Mutating an antibody against a bacterial acylphosphatase

The target was acylphosphatase from Niastella yeongjuensis: MEQTISITVIGLVQGVYYRQSTKEKALELGISGIVKNLPNGNVHILATGTAHQLDELVHWCKQGPPHAKVNSVNVEPMEKQVFMSFVIQRS

The starting binder was an antibody Fv: VH: QVQLVQSGAEVQKPGASVKVSCKASGYTFTSIAINWVRQATGQGLEWMGWMDLDDGKTGYAQKFQGRVTLTRNTSISTAYMELTSLRSEDTAVYYCATQPLYLPFSRSAFYYWGQGTLVTVSS VL: DIQLTQSPSSLSASVGDSVTITCRASQGTSSKLAWYQQRPGKVPEVLIYATKFLESGVPSRFSGSGSGTDFTLTISSLQPEDVATYYCQKGSGTTITFGQGTRLEIK

The site spanned a target helix, from Ala51 to around His59, and the neighbouring strands carrying Gln3, Ile5, Val75 and Pro77. The heavy-chain CDR-H3 loop lay across both, hydrogen-bonding through its backbone to target Asp55, while light-chain CDR-L2 reached the target's N-terminus. Residues are numbered sequentially along each chain, not by an antibody scheme. All structures and binding effects here were computed, not measured.

1. The first mutant put tyrosine in place of heavy-chain Ala109 and glycine in place of light-chain Ser56, and the predicted verdict was stabilizing for binding. Neither residue at 109 made steady contact in this model. In CDR-L2, serine's packing against target Met1 and Glu2 gave way to a backbone-to-backbone hydrogen bond with Glu2, perhaps helped by glycine's flexibility. Either mutation could have been responsible, and the pair became the current lead.

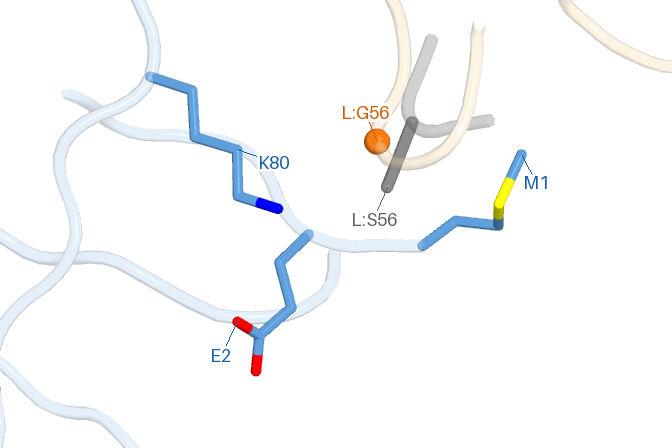
Glycine in place of light-chain Ser56 near target Met1, Glu2 and Lys80, with the old side chain gray, the new residue orange and the target blue. Here and below, any dashes link polar atoms that lie close in one sampled model; the text goes by what most predictions agree on, which may be fewer bonds.

2. Grafting glycine in place of heavy-chain Ser108 and leucine in place of heavy-chain Tyr112 onto the current lead improved its predicted grip. Position 108 made no steady contact either way. Target His52 lost its contacts with heavy-chain Tyr112, Ile32, Thr98 and Pro100, while heavy-chain Tyr102 gained packing against target Lys62, suggesting that CDR-H3 had resettled. Both mutations were kept.

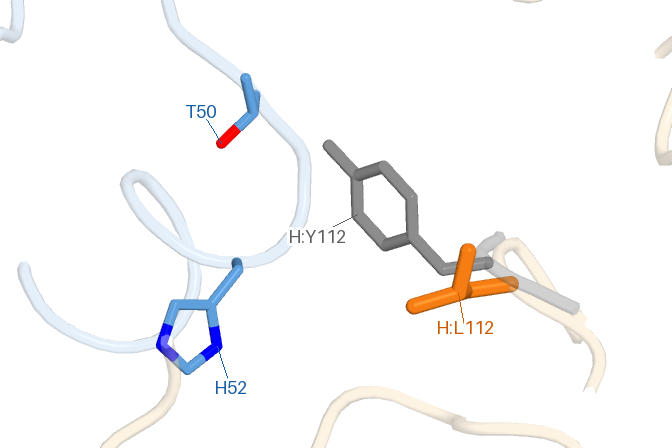
Leucine in place of heavy-chain Tyr112, with target Thr50 and His52.

3. Glutamate in place of heavy-chain Phe29 was expected to leave the antibody binding about as tightly. This CDR-H1 phenylalanine had no lasting target contact, and the glutamate sat near the likewise negative target Glu56. Any repulsion was apparently small or offset, and the current lead stood.

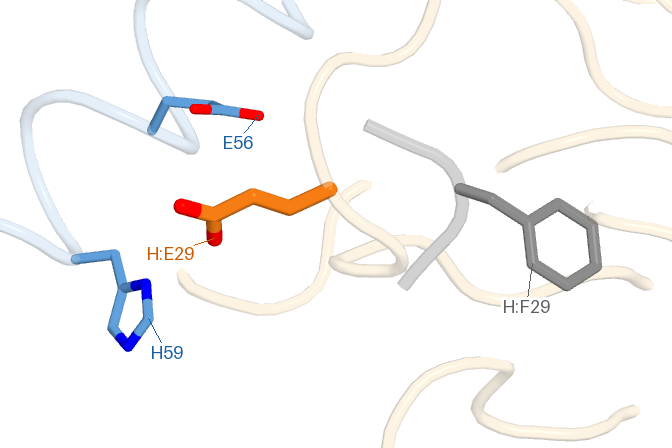
Glutamate in place of heavy-chain Phe29, overlaid near target Glu56 and His59.

4. Tyrosine in place of heavy-chain Pro104, with arginine in place of heavy-chain Phe105, greatly weakened predicted binding. Proline had rested on target Val75, and phenylalanine on target Ile5 and Pro77. The new tyrosine reached Pro77 and hydrogen-bonded to target Gln3, but arginine found no steady partner. Disturbing the fit to this nonpolar patch probably outweighed the new contacts, and both mutations were dropped.

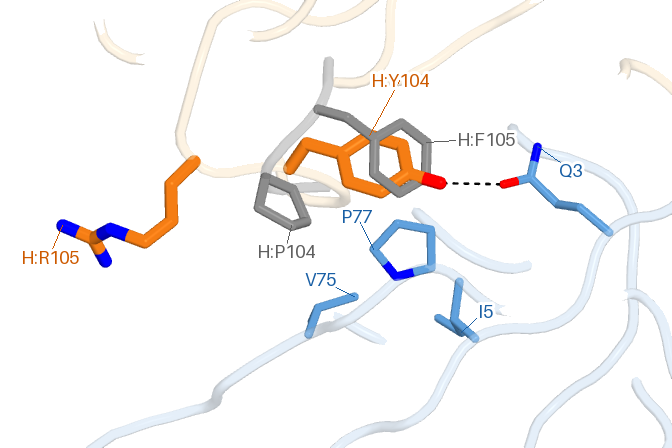
Tyrosine and arginine in place of heavy-chain Pro104 and Phe105, with target Gln3, Ile5, Val75 and Pro77.

5. For lysine in place of heavy-chain Tyr102, the computed verdict was strongly destabilizing. The tyrosine had lain along target Asp55, Val58, His59 and Lys62, hydrogen-bonding to His59 and, through its backbone, to Asp55. The mutant could not be placed reliably and was discarded. A flexible, charged chain is plausibly a poor substitute for a broad ring on this helix.

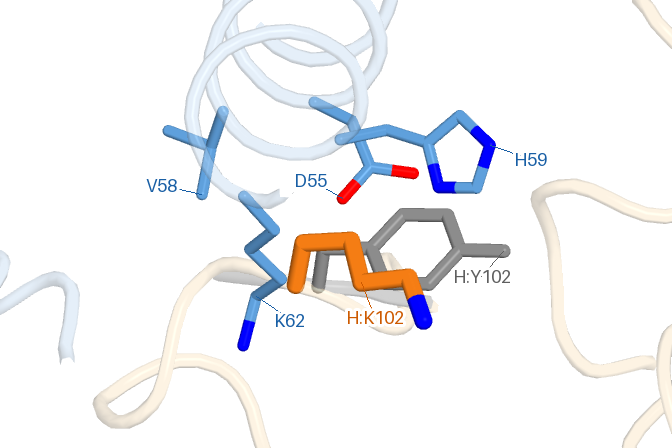
Lysine in place of heavy-chain Tyr102, with target Asp55, Val58, His59 and Lys62.

6. Putting glycine in place of heavy-chain Tyr109 and serine in place of light-chain Gly56 greatly loosened the modelled grip. In the current lead, Tyr109 had come to hydrogen-bond to target Gln3 and lean on target Ala51, and glycine did neither. Serine regained target Met1 and Glu2 and hydrogen-bonded to target Lys80. The missing tyrosine seems the likelier cause, though it was not tested alone. Neither mutation was kept.

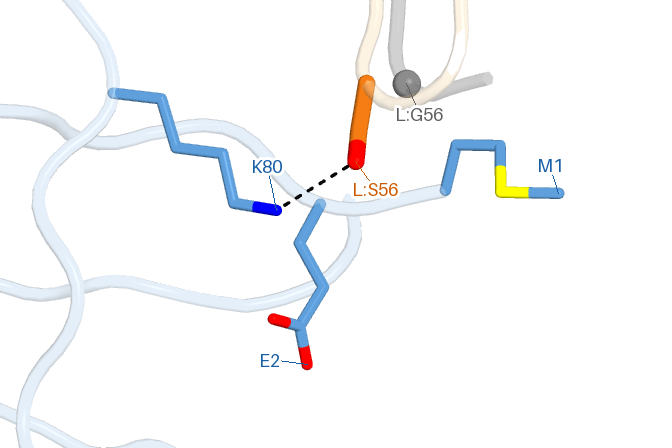
Serine in place of light-chain Gly56, with target Met1, Glu2 and Lys80.

7. Glycine in place of heavy-chain Pro104 was expected to leave the antibody binding far less tightly. Proline had touched target Val75, whereas the mutant's position was too uncertain to assign contacts. Proline offers both nonpolar surface and a rigid backbone, and CDR-H3 may have depended on either. It stayed in the current lead.

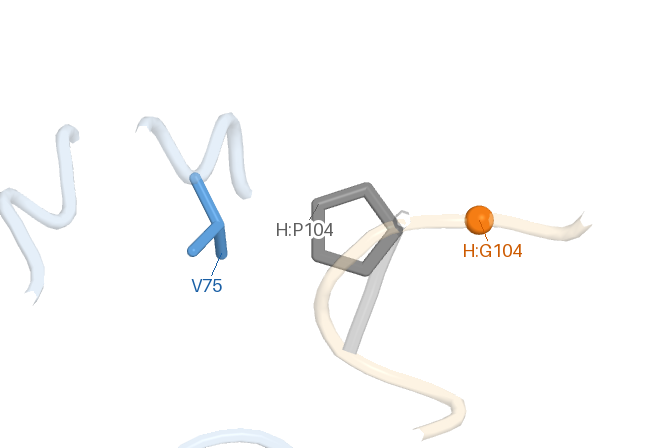
Glycine in place of heavy-chain Pro104, with target Val75.

8. Alanine in place of heavy-chain Ser31 weakened predicted binding. Both residues only brushed target His52, Asp55 and Glu56 from CDR-H1, so the contacts did not explain the loss. Serine was retained.

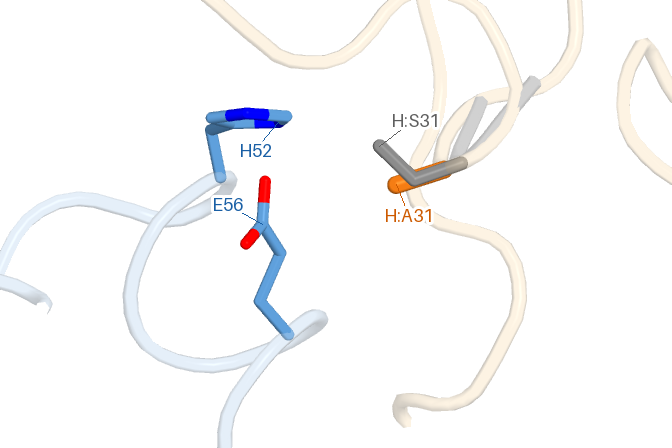
Alanine in place of heavy-chain Ser31, with target His52 and Glu56.

9. The next mutant had isoleucine in place of both heavy-chain Tyr102 and light-chain Glu55, and the predicted verdict was strongly destabilizing. The glutamate had only grazed target Met1 and Gln3, while the tyrosine had covered the target helix. No trustworthy complex emerged, and the pair was dropped. Given the earlier lysine result, losing the ring was probably the main problem.

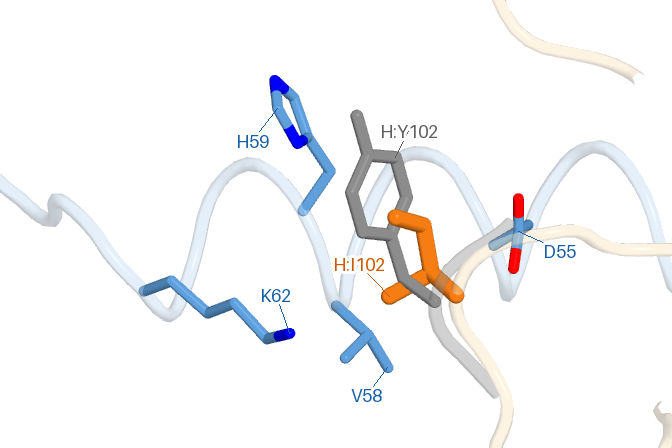
Isoleucine in place of heavy-chain Tyr102, with target Asp55, Val58, His59 and Lys62.

10. Introducing arginine in place of heavy-chain Pro100 and glutamine in place of heavy-chain Phe105 sharply loosened the predicted grip. Proline had sat against target Asp55, and phenylalanine against target Ile5 and Pro77. The mutant lacked a dependable bound structure, so an altered loop shape and lost nonpolar packing were only possible explanations. The current lead was unchanged.

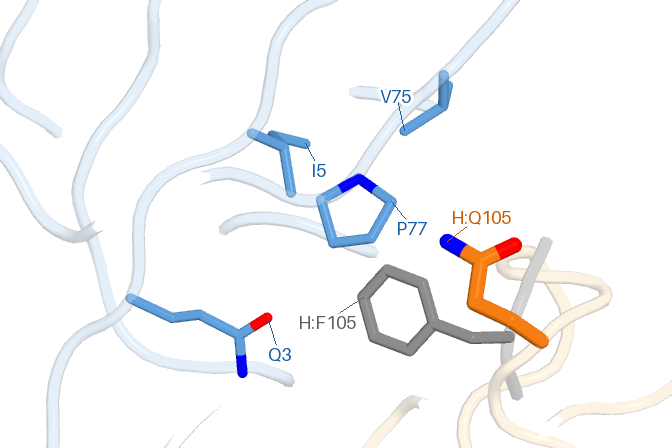
Glutamine in place of heavy-chain Phe105, overlaid near target Gln3, Ile5, Val75 and Pro77.

11. With arginine in place of heavy-chain Tyr111 and serine in place of light-chain Phe53, the antibody was expected to bind much less tightly. The tyrosine had covered target Ala51, and the phenylalanine target Pro77 and Met78. Where the mutant would sit was unclear, and losing either aromatic contact could have mattered. Both rings were retained.

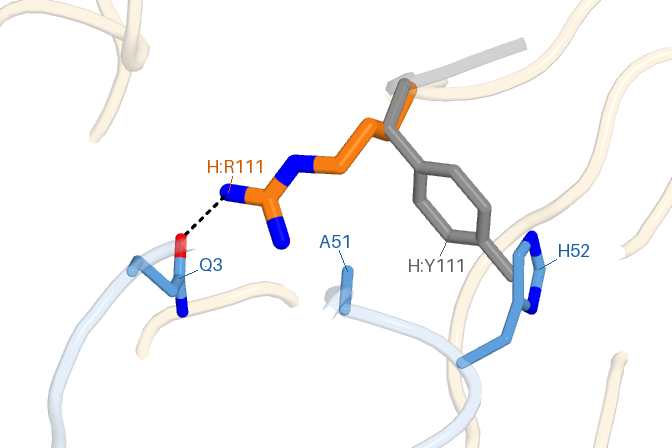
Arginine in place of heavy-chain Tyr111, with target Gln3, Ala51 and His52.

12. Tyrosine in place of light-chain Lys32 greatly strengthened predicted binding. The CDR-L1 lysine had no steady target partner, but tyrosine settled against target Pro77, and heavy-chain Leu103 picked up target Ala51. Aromatic faces pair well with proline rings, which likely explains the gain from this single mutation. The mutant became the current lead.

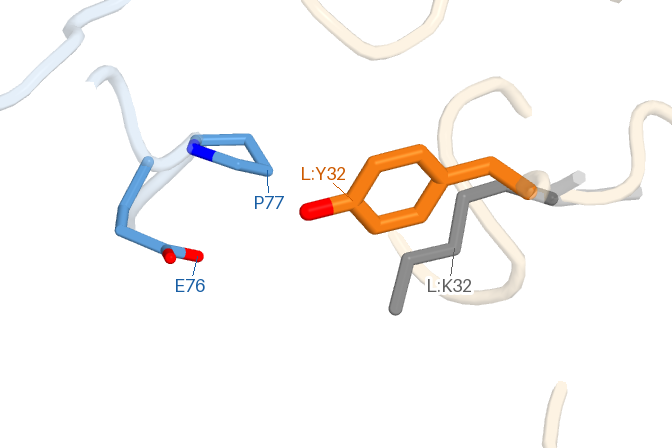
Tyrosine in place of light-chain Lys32, with target Glu76 and Pro77.

13. A heavy-chain mutant combined glutamate in place of Phe29, tyrosine in place of Phe105, proline in place of Arg107 and tyrosine in place of Leu112, and the computed verdict was stabilizing. Tyr105 kept phenylalanine's contact with target Pro77, adding packing against target Ile5 and a hydrogen bond to target Gln3. Glu29 lay near the like-charged target Glu28, but its backbone hydrogen-bonded to target Glu56. Glu56 also gained contacts with heavy-chain Thr28 and Thr30 while losing a hydrogen bond to heavy-chain Ser31. Positions 107 and 112 made no steady contact before or after. All four mutations were carried forward, their separate contributions unknown.

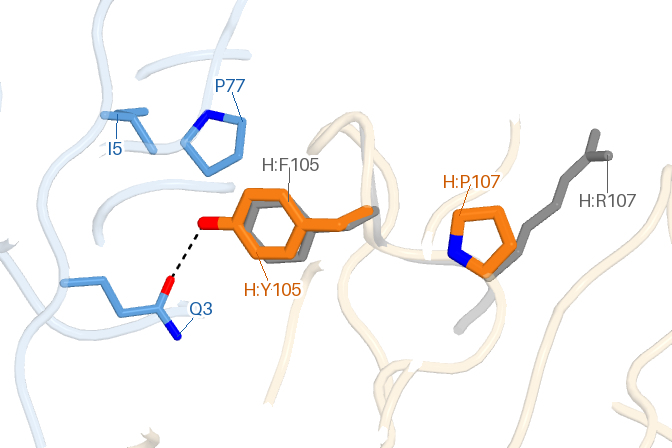
Tyrosine and proline in place of heavy-chain Phe105 and Arg107, with target Gln3, Ile5 and Pro77.

14. Grafting aspartate in place of heavy-chain Tyr109 and phenylalanine in place of light-chain Tyr49 onto the current lead greatly loosened its predicted grip. Tyr109 had engaged target Gln3 and Ala51, and the framework residue Tyr49 had also rested on Gln3. The mutant gave no reliable arrangement and was set aside. Aspartate was the more drastic substitution, but the lost light-chain hydroxyl might also have counted.

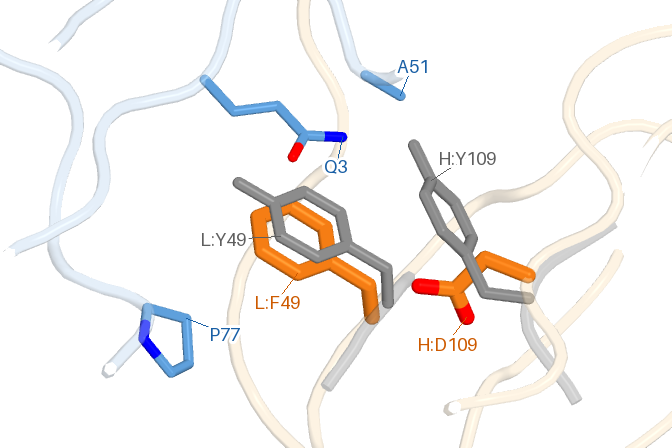
Aspartate in place of heavy-chain Tyr109 and phenylalanine in place of light-chain Tyr49, overlaid near target Gln3, Ala51 and Pro77.

15. Glycine in place of heavy-chain Tyr105 was expected to leave binding far weaker. The position lost its hydrogen bond to target Gln3 and its packing against target Ile5 and Pro77. Heavy-chain Pro104 gained contacts with target Glu76 and Pro77, but apparently could not stand in for the aromatic ring. Tyrosine stayed.

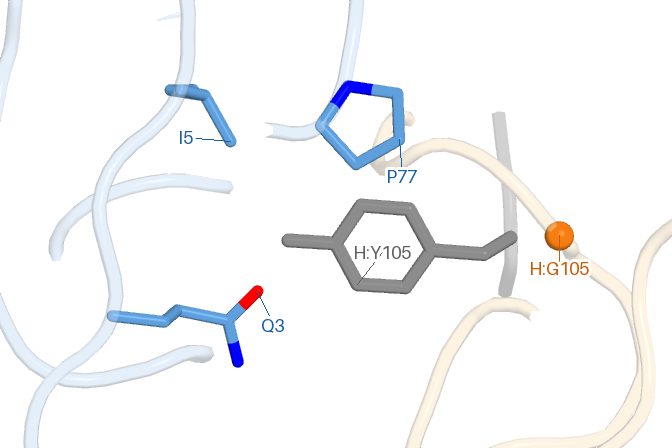
Glycine in place of heavy-chain Tyr105, with target Gln3, Ile5 and Pro77.

16. Isoleucine in place of heavy-chain Thr28 left predicted binding essentially unchanged. It preserved the backbone hydrogen bond to target His52 and traded threonine's bond to target Glu56 for packing against target Leu29 and His52. Nearby CDR-H1 residues rearranged their contacts with Glu56. Gains and losses seemingly cancelled, and threonine was kept.

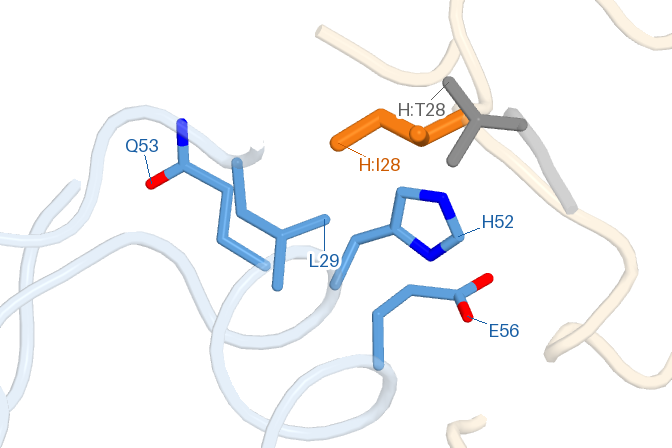
Isoleucine in place of heavy-chain Thr28, with target Leu29, His52, Gln53 and Glu56.

The best design overall was mutant 13: VH: QVQLVQSGAEVQKPGASVKVSCKASGYTETSIAINWVRQATGQGLEWMGWMDLDDGKTGYAQKFQGRVTLTRNTSISTAYMELTSLRSEDTAVYYCATQPLYLPYSPGYFYYWGQGTLVTVSS VL: DIQLTQSPSSLSASVGDSVTITCRASQGTSSYLAWYQQRPGKVPEVLIYATKFLEGGVPSRFSGSGSGTDFTLTISSLQPEDVATYYCQKGSGTTITFGQGTRLEIK

It differed from the start by heavy-chain Glu29, Tyr105, Pro107, Gly108 and Tyr109, and light-chain Tyr32 and Gly56. Its interface was modelled with confidence, and its predicted binding was far better than the starting antibody's.

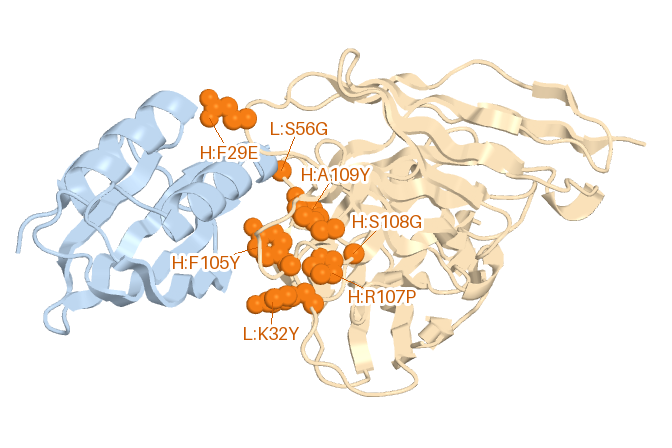
The whole final complex, with the target pale blue, the binder pale orange and side chains that differ from the start as orange spheres.

On this target's helix, the predictions favored a CDR-H3 backbone that hydrogen-bonds to Asp55 through heavy-chain residues 101 to 103, with tyrosine at 102 lying along target Val58, His59 and Lys62. On the strands, they favored heavy-chain Pro104 against target Val75 and aromatic rings around target Pro77, supplied by heavy-chain Tyr105 and light-chain Tyr32 and Phe53. Heavy-chain tyrosines at 109 and 111 appeared to suit the area around target Gln3 and Ala51, although they, like light-chain Phe53, were only changed alongside other residues.

The predictions disfavored swapping these rings for small, charged or aliphatic side chains, putting glycine at heavy-chain 104, or trimming heavy-chain Ser31 to alanine. Heavy-chain positions 28 and 29 were more forgiving. The clearest predicted gain from a single mutation came from turning an unengaged side chain into another aromatic partner for target Pro77.